# Interface substitutions in a minibinder against a carboxymuconolactone decarboxylase-like protein

The target was a carboxymuconolactone decarboxylase-like domain-containing protein from Actinomycetota, possibly represented by a single domain. Its binding site comprised aromatic and aliphatic side chains on helices, together with charged residues and adjoining loops.

Target sequence: MQSERYQAGAAKFEEVYPRKASEEPEEFERMAMENLFSDYWSREGLSTRDRRLLILGIVAAQGNDAILKLQFSAGIAKGDLNESDLTEIPIFVSQYAGFPLSVVANTAARKVRDGLSD

Starting 91-residue minibinder: GREALERIRENAGDGSLSAEEFREIEREADTPLEREAASIAAQLAEGGPELARRAVEILARAVANPELWQDAIEELAINLDMLMFPRNWRR

All structures and outcomes were derived by computation, and none was measured experimentally. Each round modified the best design so far and was compared with it. Residues belong to the binder unless assigned to the target.

## 1. Alanine 77 to isoleucine

Ala77, in helix 5, rested against target Leu70. Isoleucine was predicted to be deleterious and was discarded. It additionally reached target Ala66 and Ile67, but Ile40 and Asn79 lost their packing, suggesting that the extra bulk disturbed the fit.

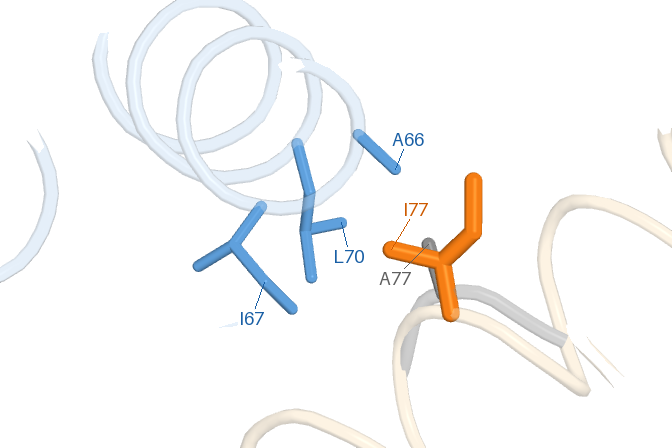
Alanine 77 (old, gray) to isoleucine (new, orange), with target Ala66, Ile67 and Leu70 (blue). These views use one predicted model apiece and draw its polar contacts as dashes; the text follows the consensus of the predictions, so the two can differ.

## 2. Glutamate 75 to aspartate and alanine 77 to glutamate

In helix 5, Glu75 grazed target Arg19, while Ala77 met target Leu70. With both replaced, the modelled interaction got weaker, although Asp75 and Glu77 formed salt bridges with target Arg19 and Lys69, respectively. A preference for a small residue at 77 would fit both rounds, but the aspartate may have contributed.

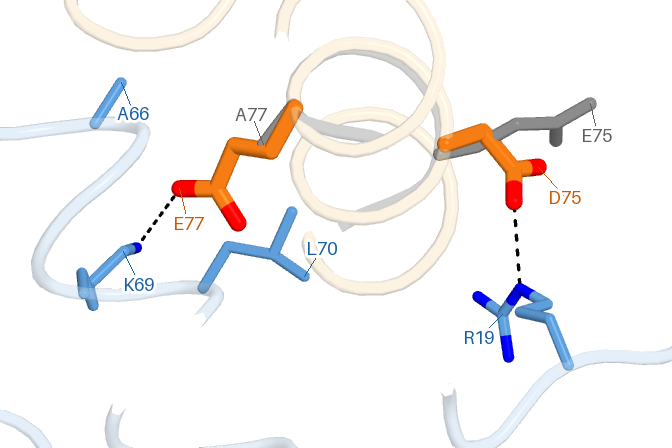
Glutamate 75 to aspartate and alanine 77 to glutamate, with target Arg19, Ala66, Lys69 and Leu70.

## 3. Glutamate 74 to aspartate

Glu74, in helix 5, formed a salt bridge with target Arg19. Shortening it was predicted to be neutral. Aspartate scarcely reached the arginine, implying that this bridge contributed little.

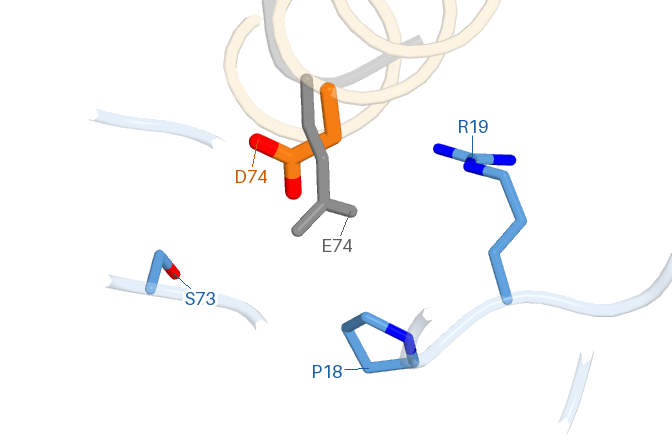
Glutamate 74 to aspartate, with target Pro18, Arg19 and Ser73.

## 4. Glutamate 75 to tyrosine and methionine 82 to phenylalanine

Glu75 brushed target Arg19, and Met82, further along helix 5, touched target Ala32. The pair of substitutions was predicted to be harmless, without benefit. Tyr75 hydrogen-bonded to target Glu29, and Phe82 entered a largely hydrophobic patch including target Phe13, Phe28 and Phe37. Loss of the backbone hydrogen bond between Asp71 and target Arg19 may have offset these gains.

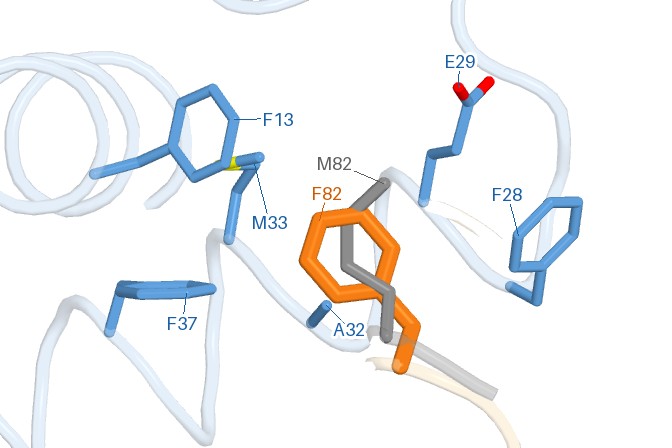
Methionine 82 to phenylalanine, with target Phe13, Phe28, Ala32 and Phe37.

## 5. Leucine 80 to phenylalanine

Leu80, in helix 5, lay against target Ile67. The variant was expected to be a weaker binder. The ring found no additional partner and perhaps fitted that aliphatic surface less well.

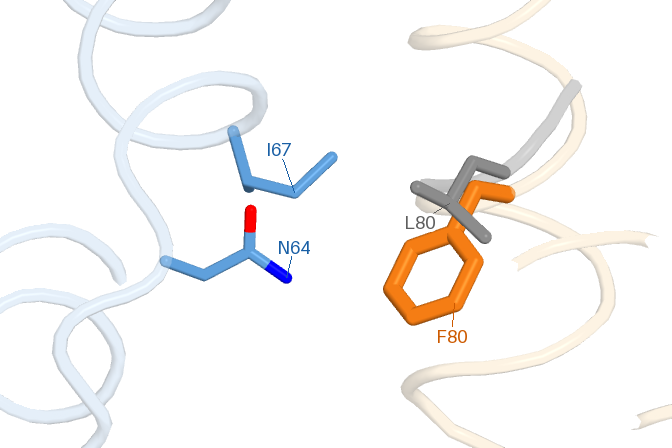
Leucine 80 to phenylalanine, with target Asn64 and Ile67.

## 6. Glutamate 74 to tryptophan

Replacing Glu74, which paired with target Arg19, left the modelled interaction about as strong. Tryptophan exchanged the salt bridge for packing against target Pro18, Leu70 and Ser73. Together with round 3, this suggested a tolerant position.

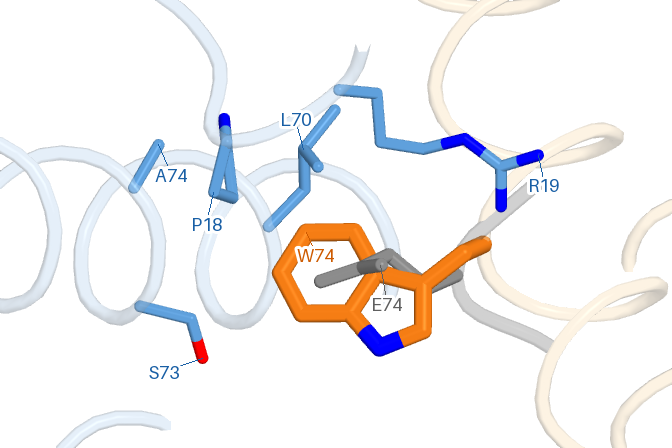
Glutamate 74 to tryptophan, with target Pro18, Arg19, Leu70 and Ser73.

## 7. Glutamate 75 to tryptophan and methionine 82 to tyrosine

Glu75 lay at the edge of target Arg19, and Met82 against target Ala32. These substitutions were together predicted to be neutral. Trp75 leaned on the arginine and Tyr82 reached target Phe13, Tyr17, Met33 and Phe37, while Asn79 lost target Phe28. As in round 4, new aromatic contacts may merely have replaced others.

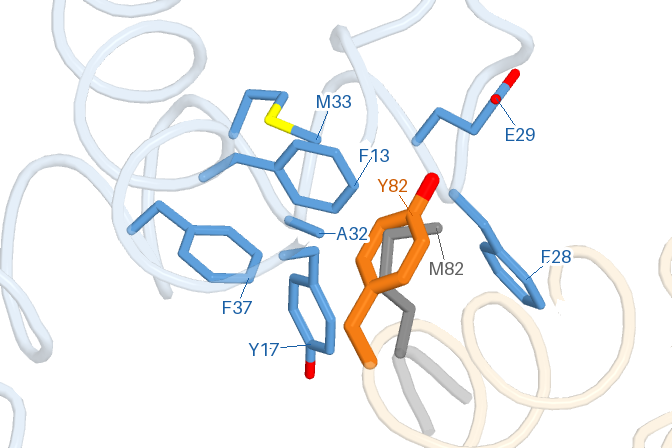
Methionine 82 to tyrosine, with target Phe13, Tyr17, Met33 and Phe37.

## 8. Leucine 51 to glutamate and isoleucine 78 to lysine

Leu51, in helix 4, touched target Phe28, while Ile78, in helix 5, sat among target Phe13, Tyr17, Arg19 and Leu70. The combination was predicted to be highly deleterious, and the binder could not be placed reliably. Burying charges against hydrophobic surfaces was the likely cause, although neither substitution was isolated. The starting sequence remained the best design so far.

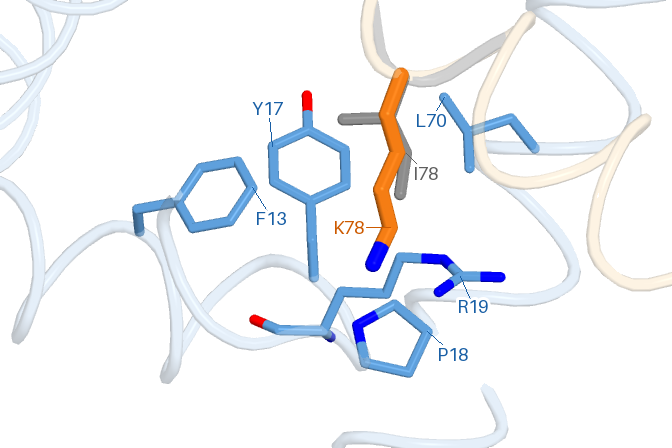
Isoleucine 78 to lysine, superimposed on the earlier pose, with target Phe13, Tyr17, Arg19 and Leu70.

## 9. Leucine 33 to glutamate and asparagine 79 to tyrosine

Leu33, in helix 3, had no persistent target contact, whereas Asn79, in helix 5, touched target Phe28. The pair was predicted to be beneficial, and both substitutions were carried forward. Tyr79 packed against target Phe28 and Glu29 and hydrogen-bonded to the latter. Arg53 and Glu75 gained salt bridges to target Glu26 and Arg19, respectively. Tyrosine's ring and hydroxyl plausibly suited this mixed aromatic and acidic surface, although an indirect contribution from Glu33, which also lacked a lasting contact, could not be excluded.

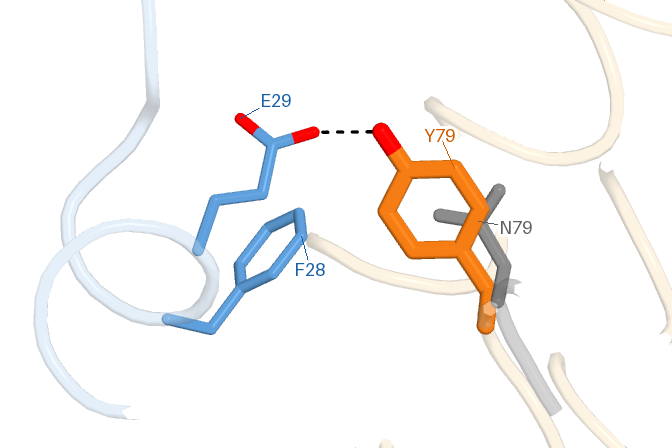
Asparagine 79 to tyrosine, with target Phe28 and Glu29.

## 10. Aspartate 81 to arginine

Asp81, in helix 5, hydrogen-bonded to target Tyr17 and Gln71 and lay against target Ile67 and Leu70. The variant was expected to be a far weaker binder, and no dependable arrangement of the complex emerged. A long cation probably could not replace a compact hydrogen-bond acceptor here.

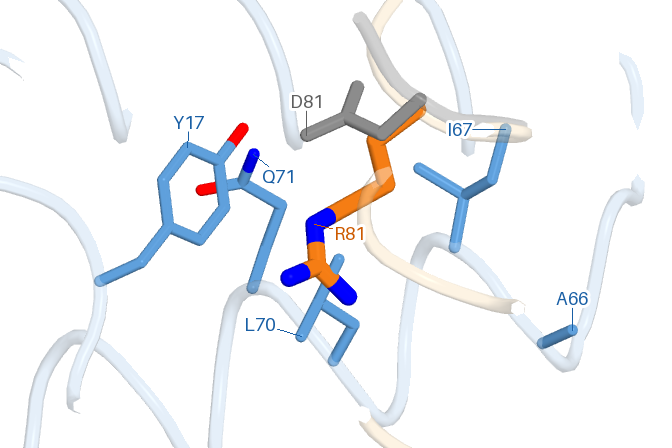
Aspartate 81 to arginine, superimposed on the earlier pose, with target Tyr17, Ile67, Leu70 and Gln71.

## 11. Phenylalanine 85 to methionine

Phe85, in helix 5, contacted target Ile58 and Val59. Methionine was predicted to be harmless but was not retained. It met target Leu36 instead, so one hydrophobic contact apparently stood in for another.

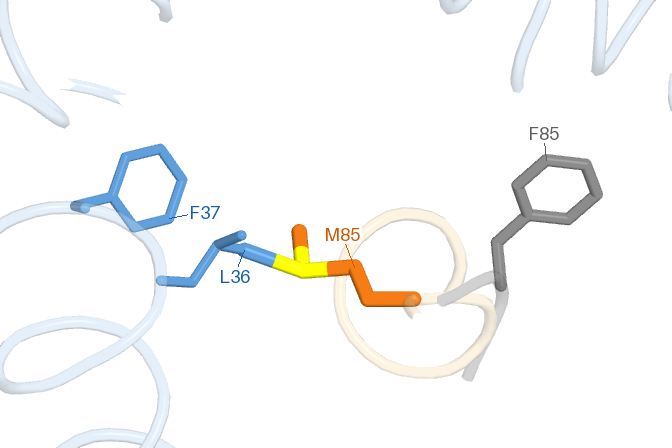
Phenylalanine 85 to methionine, with the old binder superimposed on the new pose, near target Leu36 and Phe37.

## 12. Arginine 54 to tryptophan

Arg54, in helix 4, formed salt bridges with target Glu26 and Glu29. Its substitution was predicted to be harmful. Tryptophan lay against both glutamates and target Phe28, but those bridges disappeared, as did those of Arg53 and Glu75. This acidic patch seemed to favor positive charge over bulk.

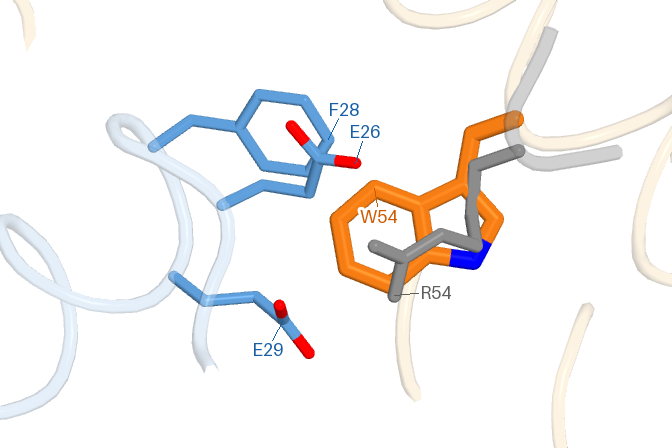
Arginine 54 to tryptophan, with target Glu26, Phe28 and Glu29.

## 13. Arginine 54 to asparagine and isoleucine 78 to methionine

Arg54 paired with target Glu26 and Glu29, and Ile78 contacted target Phe13, Tyr17, Arg19 and Leu70. The modelled interaction got much weaker. Asn54 merely touched target Glu26, and Met78 kept only target Phe13 and Arg19. Lost charge pairing and poorer hydrophobic filling may both have mattered.

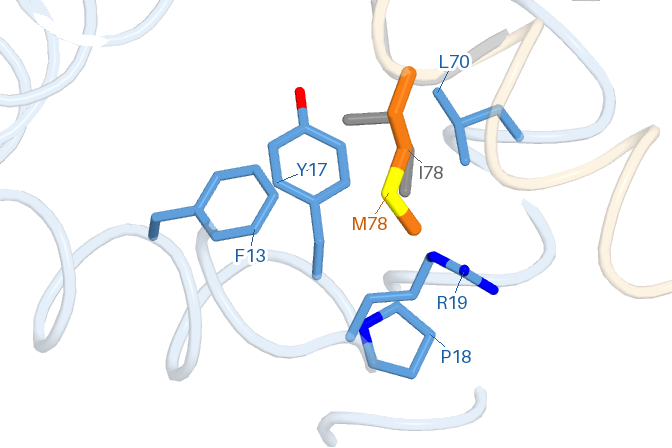
Isoleucine 78 to methionine, with target Phe13, Tyr17, Arg19 and Leu70.

## 14. Proline 86 to leucine

Pro86, in helix 5, made no consistent contact with the target. Leucine was predicted to be helpful and was carried forward. It packed against target Phe28, Met31 and Ala32, although Gln43 lost its hydrogen bond to target Asn64. Added hydrophobic burial, and perhaps a more regular helix, could explain the gain.

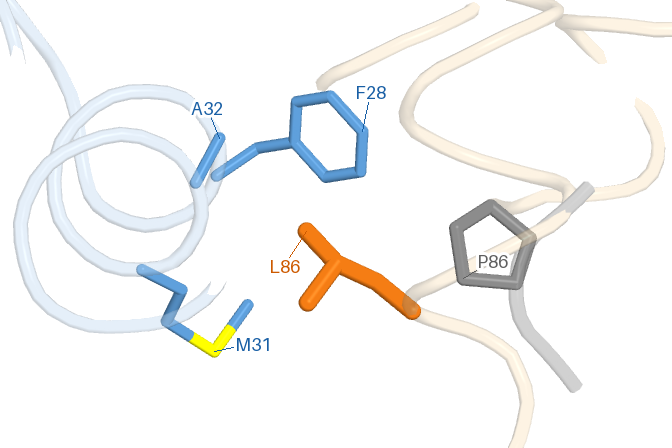
Proline 86 to leucine, with the old binder superimposed on the new pose, near target Phe28, Met31 and Ala32.

## 15. Glutamate 50 to alanine

Glu50, in helix 4, hydrogen-bonded to the backbone of target Glu27 and Phe28, but lay near the like charges of target Glu26, Glu27 and Glu29. Alanine was predicted to be neutral and was not kept. It made no lasting contact, so relief of repulsion may have balanced the lost bonds and packing.

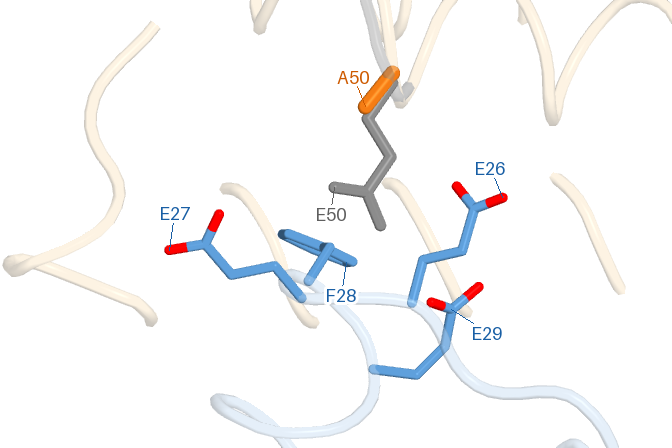
Glutamate 50 to alanine, with target Glu26, Glu27, Phe28 and Glu29.

## 16. Leucine 51 to proline

Leu51 rested on target Phe28. With proline there, the design was expected to be a weaker binder. That contact survived, but neighboring Glu50 lost its hydrogen bond to target Glu27, and Met82 left target Phe28. Proline may have distorted helix 4.

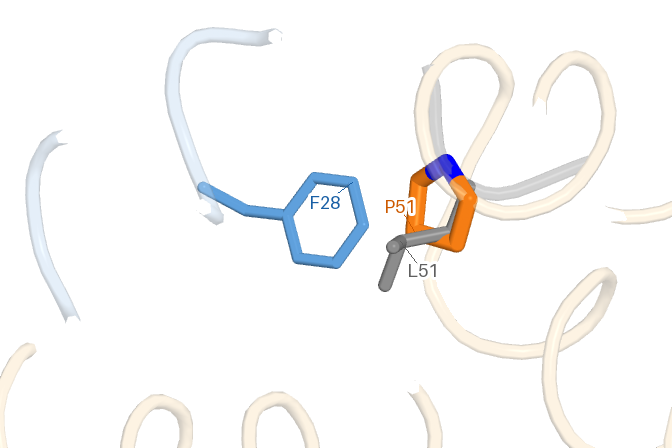
Leucine 51 to proline, with target Phe28.

## 17. Leucine 59 to phenylalanine and tyrosine 79 to proline

Leu59, in helix 4, had no regular target partner, whereas Tyr79 engaged target Phe28 and Glu29. Together, the substitutions were predicted to be deleterious. Phe59 found no partner either, and Pro79 only skimmed target Phe28. Losing the tyrosine's packing and hydrogen bond, or straining helix 5, offered likely explanations, though Phe59 may have contributed.

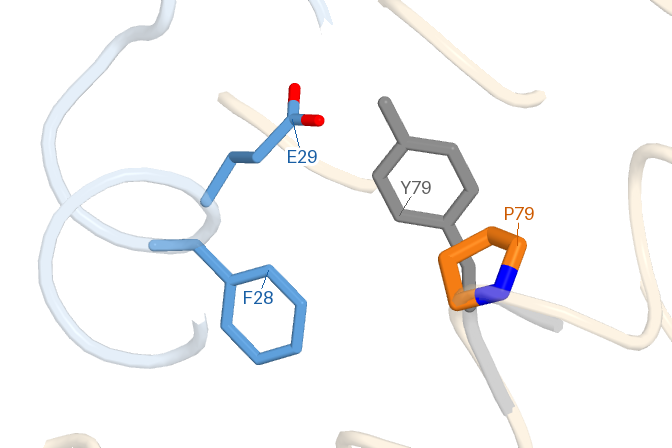
Tyrosine 79 to proline, with target Phe28 and Glu29.

## The final design and the target's preferences

The overall best design came from round 14 and carried leucine 33 to glutamate, asparagine 79 to tyrosine and proline 86 to leucine. It was expected to be a far stronger binder than the starting design, and its interface was modelled with confidence.

Final sequence: GREALERIRENAGDGSLSAEEFREIEREADTPEEREAASIAAQLAEGGPELARRAVEILARAVANPELWQDAIEELAIYLDMLMFLRNWRR

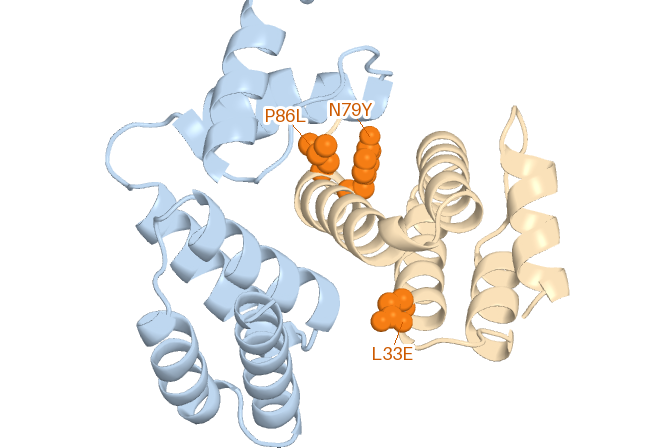
The final complex, with the target pale blue, the binder pale orange and the substituted side chains as orange spheres.

The predictions favored an interface carried by helix 5: a branched hydrophobic residue at 78 against target Phe13, Tyr17 and Leu70, and a short hydrogen-bond acceptor at 81 for target Tyr17 and Gln71. Around target Phe28, they favored leucine at 86 and probably tyrosine at 79. Helix 4 supplied support through leucine at 51 and a positive residue at 54, facing the target's glutamates.

Positions 50, 74 and 85 tolerated the alternatives tried, and paired aromatics at 75 and 82 added contacts without predicted benefit. The predictions argued against enlarging Ala77, placing an aromatic ring at 54 or 80, reversing the charge at 81 and introducing proline at 51. Less directly, paired substitutions also cautioned against charges at 51 and 78, methionine at 78 and proline at 79.